# Mutating a minibinder against a PA domain-containing protein

A tyrosine at the end of a helix was the landmark of this site on a PA domain-containing protein from Rhabditomorpha. Tyrosine offers a partner both an aromatic ring to pack against and a hydroxyl for hydrogen bonding. All structures and binding effects described here were computed rather than measured.

Target sequence: MLLSFLLPVFISSVAAQNALFFYIDQPKQLSYTYQMQPSTSIGAPFPKYSYKKASLVYAHPAQGCQPLKNKLGPNEVVLLERGECSFVEKVINAENAGALIALITDSYAGTDEFVDMVTDSTERRAGIPAGYITGASGRRIRDFLLYSDGDIRLTIPLNHTLHMLRDIPSKPPWELW

Starting binder, 63 residues: MTERRRRKLRAILASMTAEELAQELRFARQSPFDSEEVLRIIQYQYHRQRRREGRGGGRSRRQ

In silico complex, binder last:
Amino acid sequence: MLLSFLLPVFISSVAAQNALFFYIDQPKQLSYTYQMQPSTSIGAPFPKYSYKKASLVYAHPAQGCQPLKNKLGPNEVVLLERGECSFVEKVINAENAGALIALITDSYAGTDEFVDMVTDSTERRAGIPAGYITGASGRRIRDFLLYSDGDIRLTIPLNHTLHMLRDIPSKPPWELW
Amino acid sequence: MTERRRRKLRAILASMTAEELAQELRFARQSPFDSEEVLRIIQYQYHRQRRREGRGGGRSRRQ
């Protein structure tokens, strides 16, 4: 009984232990370490190594519920919006477009909570990694991609040893958790 | 803004309803990344999309 209660609370309290991170190398306005929640139920596991200076692009259509119009390649991570269809459908559409990794967010609802990316009633699973980022960070990343003239480069996933986390700038100032 | 970036922005905005574009205007005005050019582009598409939805029965195939 006590171990069962401690285990769920411990898992909730240590969601960050199951969390992964990425760093935005440029632009300076976004150069922080971001938390993402991976999901192996809808996508592949993240590798143990980092992709360095990968490109981040915004999906078109944003929700990824139809084939993406983006021309993606092996160095590109795609940011998709939650809603309209299942998480697994979005990540499959990102994989079919050639994306390296799919990141999903909810920029419009603006919640700063992580969403557990559960599978749908199909038995599908994408062959690329998928991570969720909070709407607070997703919104700022999206605004840069839409409203500025610059590109985003990122390192993903980060090695989450103590040294890597200590050597990288802190979490974004707009993130509550 | 470069012409390539401008075309990308317009392509994304073209898939939005008037309600979504109104929300984009509110967000862009609050964003540290906006510019006068970006605001004008969003405003233009918003008014254009409003006219389409009002003139053609107001239905958009955004769903």

The tyrosine, target Y147, met binder M1 at the N-terminus, E24 and A28 in helix 2, S31 in the following loop, and V38 and I42 in helix 3. Binder T2 and R5 engaged the target loop just beyond it. Each variant was built on and compared with the best design so far, called the template.

## I42K

I42K, in helix 3, gave a far poorer predicted binder and was dropped. Isoleucine had packed against target Y147, whereas the lysine variant could not be placed with confidence. A charged side chain was probably ill suited to this nonpolar contact with the ring.

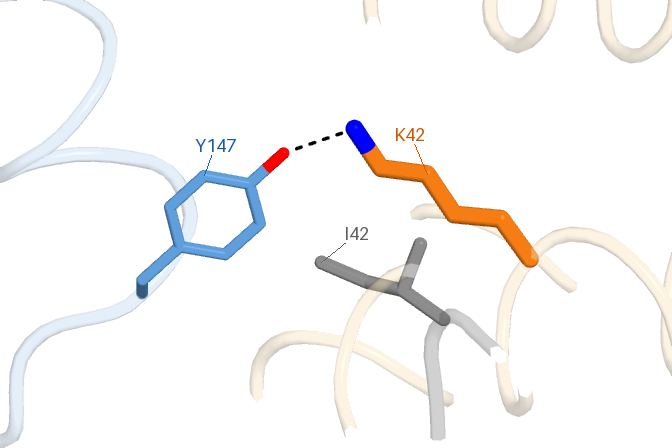
I42K beside target Y147, with the old side chain in gray, the new one in orange and the target in blue. Throughout, dashed lines are the polar contacts of just the one model drawn; a bond that most other predictions lack is treated as absent in the text.

## A11L and S31K

With A11L in helix 1 and S31K in the loop after helix 2, the variant was a much poorer predicted binder, and the template stood. A11 had only grazed target H60, while S31 had rested against target D143 and Y147. No reliable binding mode emerged. Lysine may have crowded a space suited to serine, but the leucine could also have contributed.

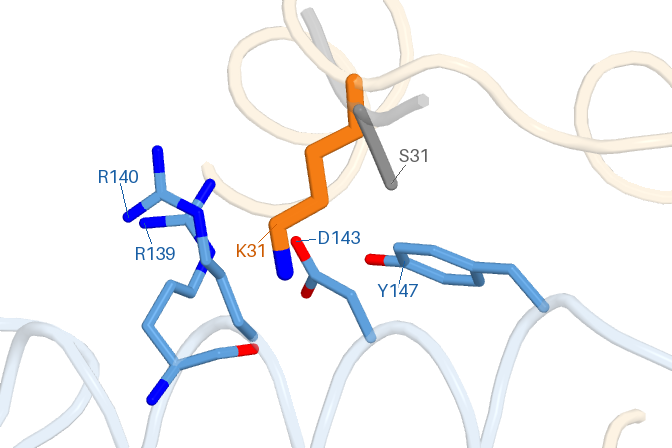
S31K laid onto the template's pose, near target R139, R140, D143 and Y147.

## R5K

The helix 1 mutation R5K made a far better predicted binder, which became the template. Arginine had hydrogen-bonded to the backbone of target L145, S148 and G150 and formed a salt bridge with D151. Lysine kept the bonds to L145 and S148 and the packing on D149, but lost the bridge. Elsewhere, binder E24 gained packing on target Y147 and binder F27 on target R142, while binder I12 left target L146.

Backbone carbonyls at a helix's C-terminal end welcome a positive group, and the slimmer lysine may have supplied one while letting helix 2 settle. The contacts at position 5 alone did not explain the gain.

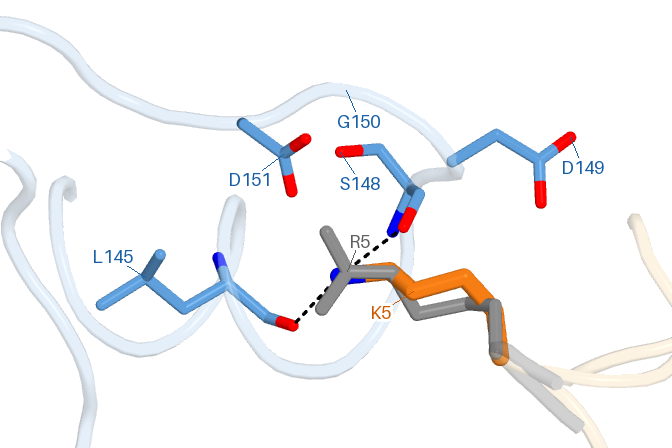
R5K with target L145, S148, D149, G150 and D151.

## M1R and F27M

Pairing M1R at the N-terminus with F27M in helix 2 produced a far poorer predicted binder, so neither was kept. M1 had brushed the target, and arginine found no lasting partner. Methionine at 27 still touched target Y108 and R139 but missed R142. The binder shifted, losing the backbone hydrogen bond from its T2 to target D149 and the packing of its E24 on target Y147. A flat ring may fit better among tyrosine and arginine side chains, although F27M was not isolated.

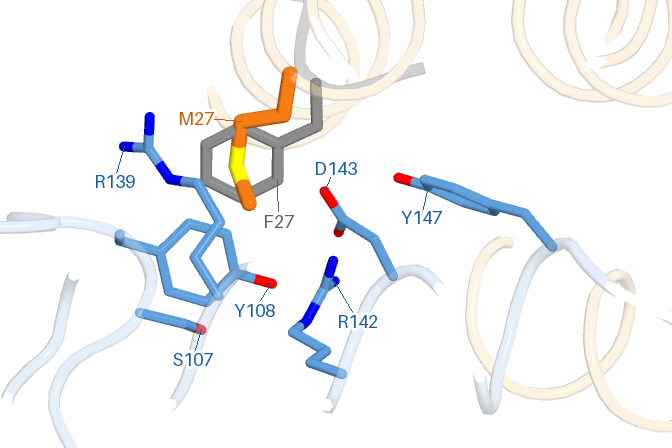
F27M among target residues including Y108, R139 and R142.

## I12T and E24D

A far poorer predicted binder came from I12T in helix 1 with E24D in helix 2, and both were discarded. I12 had leaned on target H60. E24 had formed a salt bridge with target R142 while hydrogen-bonding to and packing on Y147. The variant had no dependable pose. Both replacements were smaller, so lost reach was a plausible cause at either position.

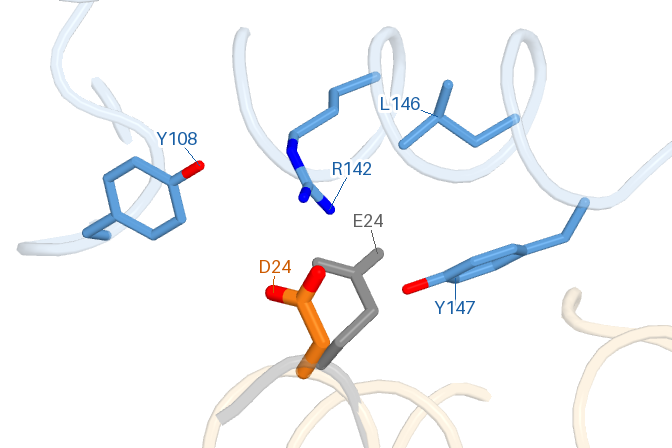
E24D superimposed on the template's pose, with target Y108, R142, L146 and Y147.

## E24Q and F27M

The helix 2 pair E24Q and F27M was rejected as a much poorer predicted binder. Glutamine preserved the hydrogen bond to target Y147, but not the packing on it or the salt bridge to R142. Methionine retained only target Y108, giving up R139 and R142. Both positions thus let go of R142, which may account for the decline without showing which mutation mattered more.

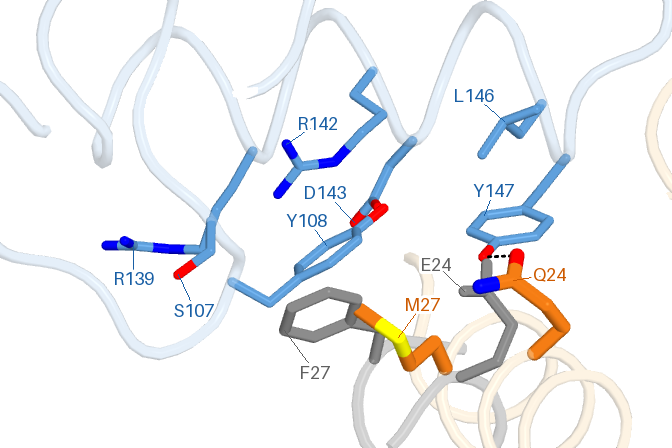
E24Q and F27M facing target residues including Y108, R139, R142 and Y147.

## M1R and K5H

M1R and K5H together yielded a far poorer predicted binder and were set aside. M1 had made only glancing contact, but K5 had bonded to the backbone of target L145 and S148. The variant's placement was uncertain. Histidine, shorter and mostly neutral, probably substituted poorly for lysine, though M1R could have shared the blame.

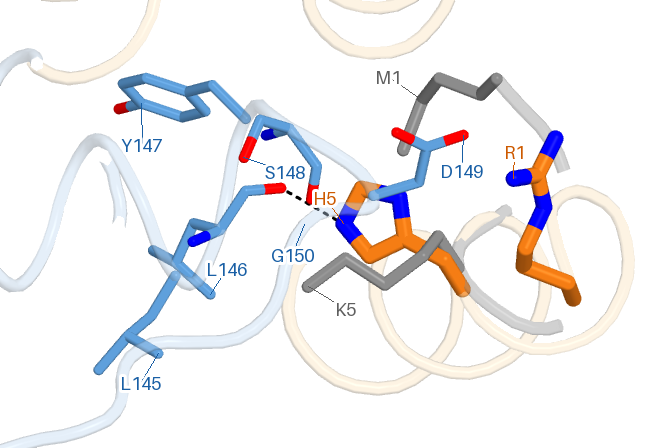
K5H and M1R beside the target stretch from L145 to G150.

## K5R and D34L

Restoring arginine through K5R, alongside the loop mutation D34L, gave a poorer predicted binder, so the template was retained. Arginine regained the backbone bond to target G150 and the salt bridge to D151, and binder F33 picked up target L30. However, binder E24 stopped packing on target Y147. Neither residue at 34 held a steady contact. Added contacts did not guarantee a better prediction.

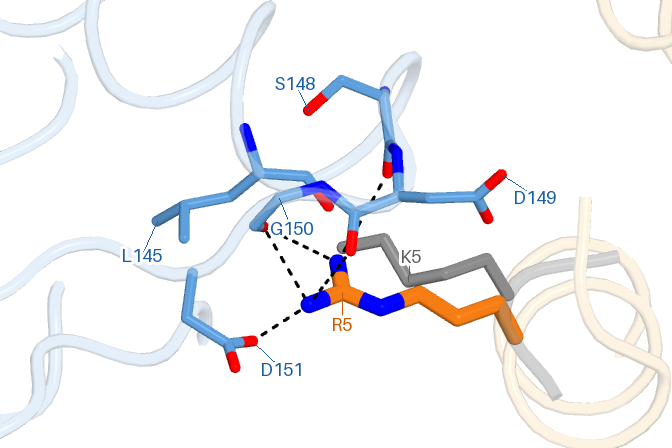
K5R with target L145 and the loop from S148 to D151.

## T2S and S15D

The variant carrying T2S near the N-terminus and S15D in helix 1 was a better predicted binder, and both mutations entered the template. Serine at 2 maintained threonine's hydrogen bonds to target D149 without its packing. S15 had scarcely reached target H60, whereas aspartate hydrogen-bonded to it and formed a salt bridge with target K69. That charge pair seemed the likelier source of the gain, but the mutations were not separated.

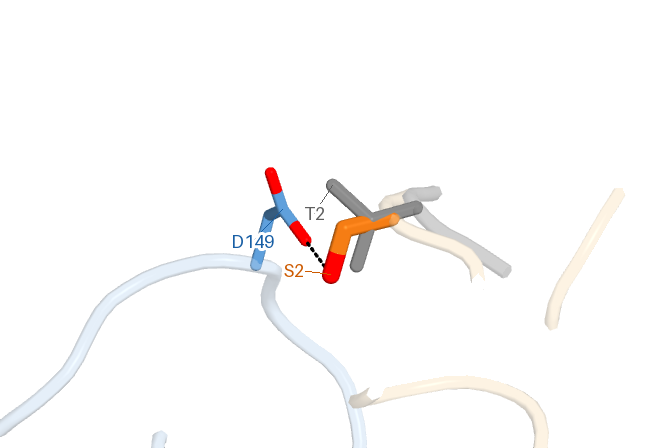
T2S next to target D149.

## K5R

On its own, K5R made a poorer predicted binder, and lysine stayed. In this template, K5 bonded to the backbone of target L145 and G150. Arginine bonded to that of D149 and G150, and added packing on S148 and a salt bridge to D151. Losing L145 could not be the general explanation, because arginine had reached it in earlier designs. The preference for lysine was consistent, but its cause remained unclear.

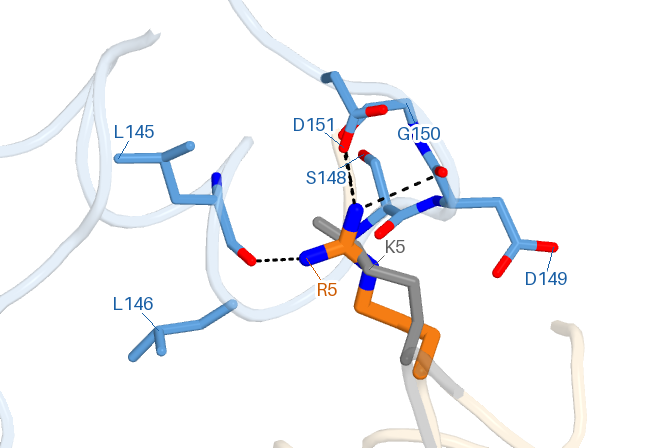
K5R amid target L145, L146, S148, D149, G150 and D151.

## E24D and P32R

Combining E24D with the loop mutation P32R led to a far poorer predicted binder, which was not pursued. Aspartate kept the salt bridge to target R142 and the hydrogen bond to Y147, but no longer packed on the tyrosine. P32 had lain against target R140, while arginine made no stable contact. The pose moved, and binder S31 also came off target Y147. The shorter acid may have pulled the binder out of position, or the new arginine may have been repelled by R140.

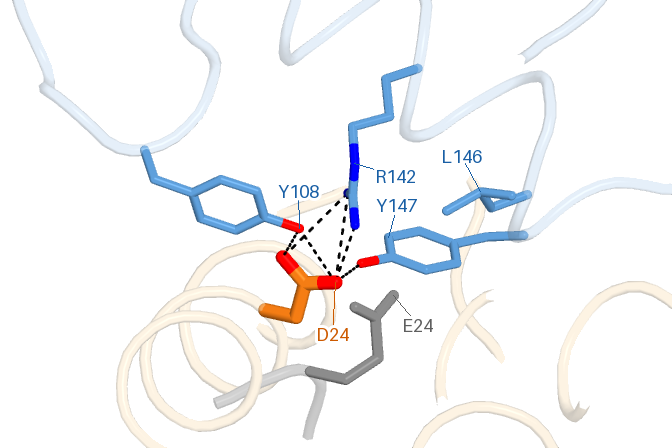
E24D with target Y108, R142, L146 and Y147.

## K5W and F33Q

K5W with F33Q was a much poorer predicted binder and left the template unchanged. K5 had supplied hydrogen bonds to the target backbone, and the loop residue F33 had covered target D143 and F144. No convincing complex was modelled. A bulky, uncharged ring at 5 and a polar amide at 33 could each have disrupted the fit.

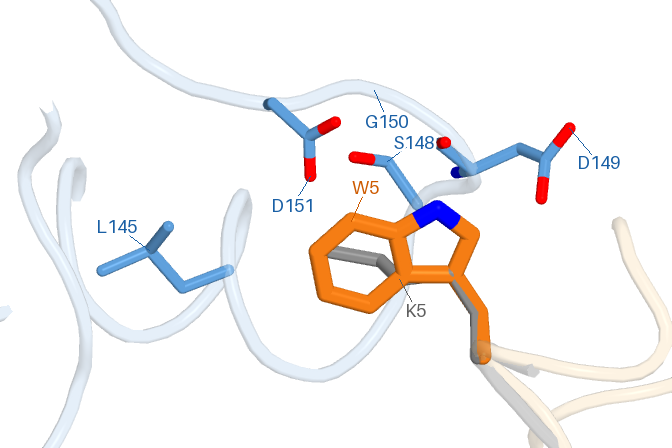
K5W laid onto the template's pose, near target L145 and S148 to D151.

## E19A

E19A, in helix 2, was about as good a predicted binder as the template and was not adopted. Neither glutamate nor alanine engaged the target consistently, which probably explained why removing the charge mattered so little.

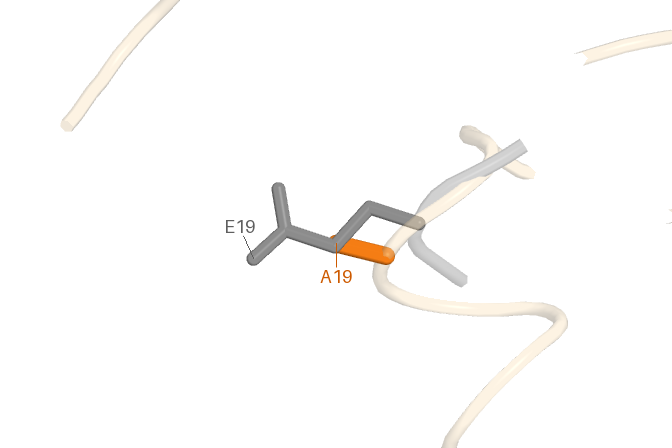
E19A, with no target residue close enough to be drawn.

## D15L

The single mutation D15L resulted in a far poorer predicted binder, so aspartate remained. Leucine packed on target H60 but could provide neither the hydrogen bond to it nor the salt bridge to K69. The binder changed position, and its K5 lost packing on target D149. This result suggested that polar pairing served the patch better than hydrophobic contact.

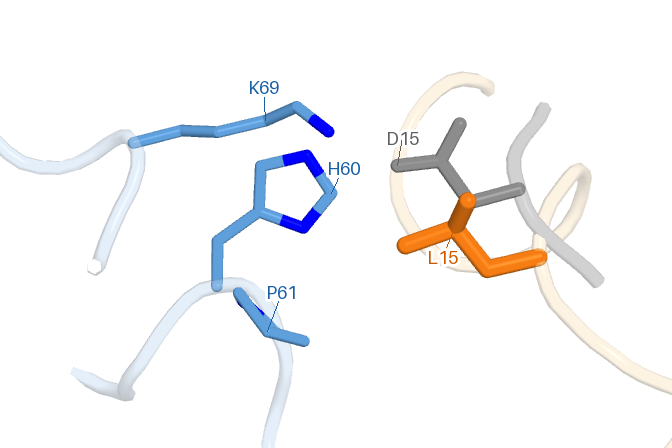
D15L beside target H60, P61 and K69.

## D15E and E24W

Introducing D15E and E24W gave a far poorer predicted binder, and neither went forward. The original acids had paired with target K69 and R142, respectively, and the variant found no trustworthy pose. D15E conserved the charge, while E24W replaced an acid with a large ring beside target Y147. Tryptophan was therefore the stronger suspect, on chemical grounds alone.

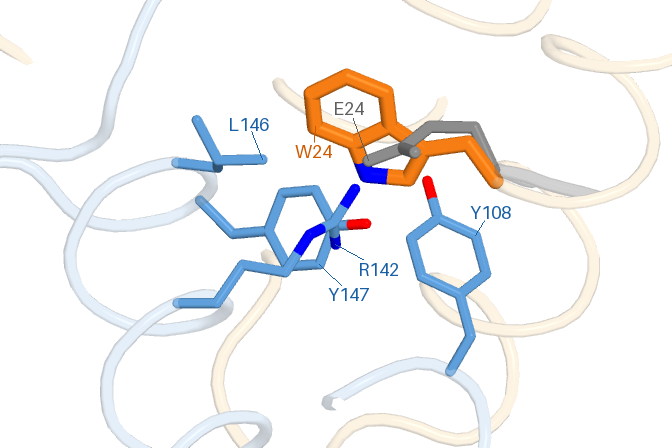
E24W overlaid on the template's pose, with target Y108, R142, L146 and Y147.

## D15Q and Q23N

A much poorer predicted binder followed from D15Q with Q23N in helix 2, and the template held. D15 had engaged target H60 and K69, and binder Q23 had packed on target Y108. The new complex was too uncertain to interpret. Either the missing charge at 15 or the shorter reach at 23 could have been responsible.

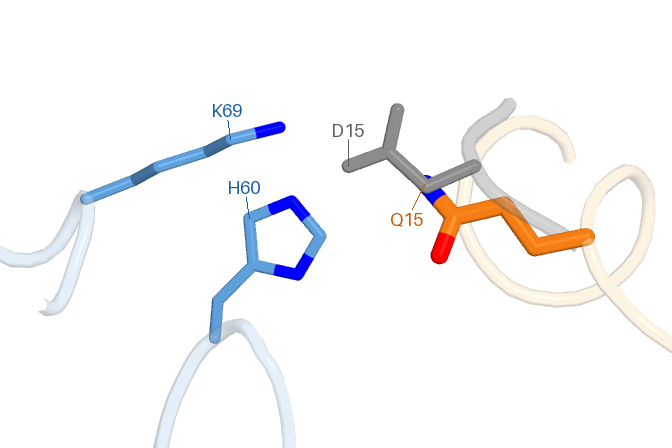
D15Q near target H60 and K69.

## P32E and D34N

The loop mutations P32E and D34N produced a better predicted binder and were both carried forward. Where proline had simply packed on target R140, glutamate formed a salt bridge with it. Position 34 had no steady partner before or after. Charge complementarity would fit both this gain and the decline of the P32R variant, although neither mutation at 32 was tested alone.

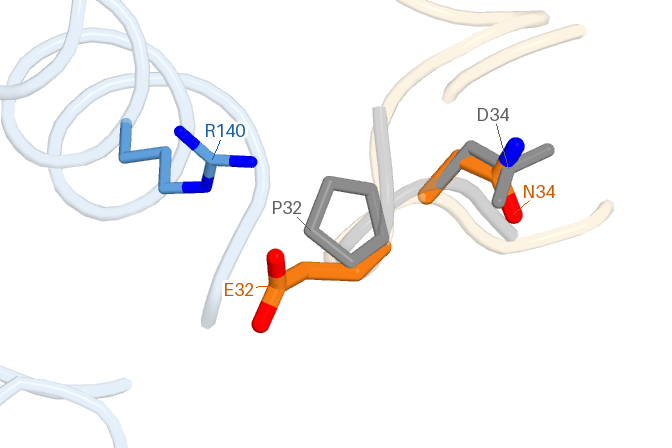
P32E and D34N with target R140.

## R4K and E24S

R4K in helix 1 plus E24S made a far poorer predicted binder, and both were dropped. Lysine lost the salt bridge from binder R4 to target D151. Serine only skimmed target Y147, surrendering glutamate's hydrogen bonds and packing there and its bridge to R142. Binder Q30 also lost a hydrogen bond to target R139. Either broken charge pair could have contributed.

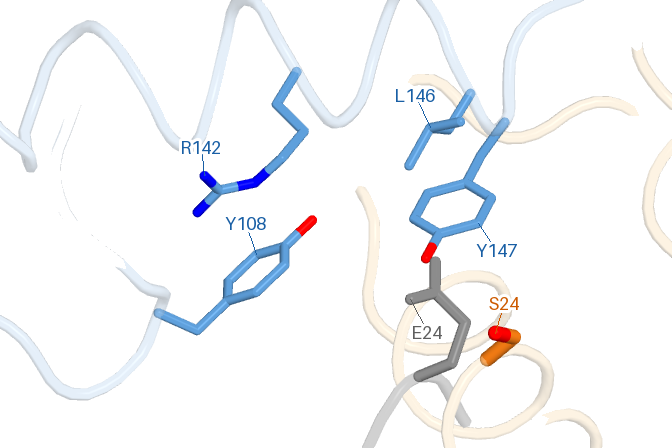
E24S facing target Y108, R142, L146 and Y147.

## The final design

The best design combined T2S, R5K, S15D, P32E and D34N. It was a far better predicted binder than the starting design, and its interface was modelled with confidence.

Final sequence: MSERKRRKLRAILADMTAEELAQELRFARQSEFNSEEVLRIIQYQYHRQRRREGRGGGRSRRQ

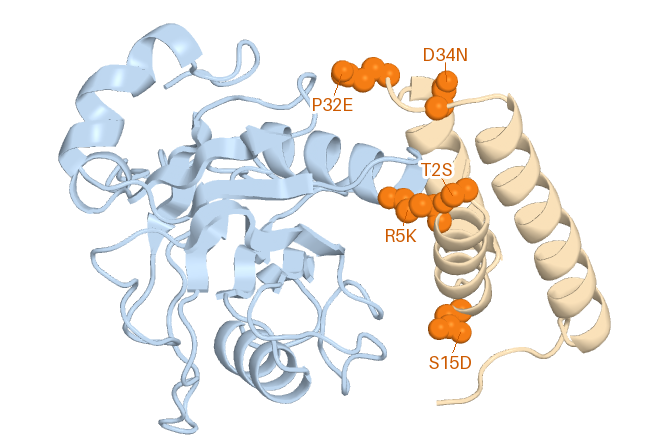
The whole final complex, with the target in pale blue, the binder in pale orange and side chains that differ from the start as orange spheres.

## What the target wanted

The predictions favored enclosing target Y147 with small residues at binder positions 28 and 31, nonpolar ones at 38 and 42, and glutamate at 24, whose length and charge also served target R142. Every variant replacing E24 fared far worse, though each carried a second mutation. The same caveat applied to the binder's phenylalanines, F27 against target Y108, R139 and R142, and F33 against target Q29, L30, D143 and F144.

Around this center, the predictions preferred lysine over arginine at binder position 5 for the backbone at the target helix's end, aspartate at 15 for target H60 and K69, and probably glutamate at 32 for target R140. Binder S2 and R4 held target D149 and D151. The clearest things to avoid were lysine at 42 and leucine at 15, while paired mutations also argued against rings at 5 and positive charges at 31 or 32.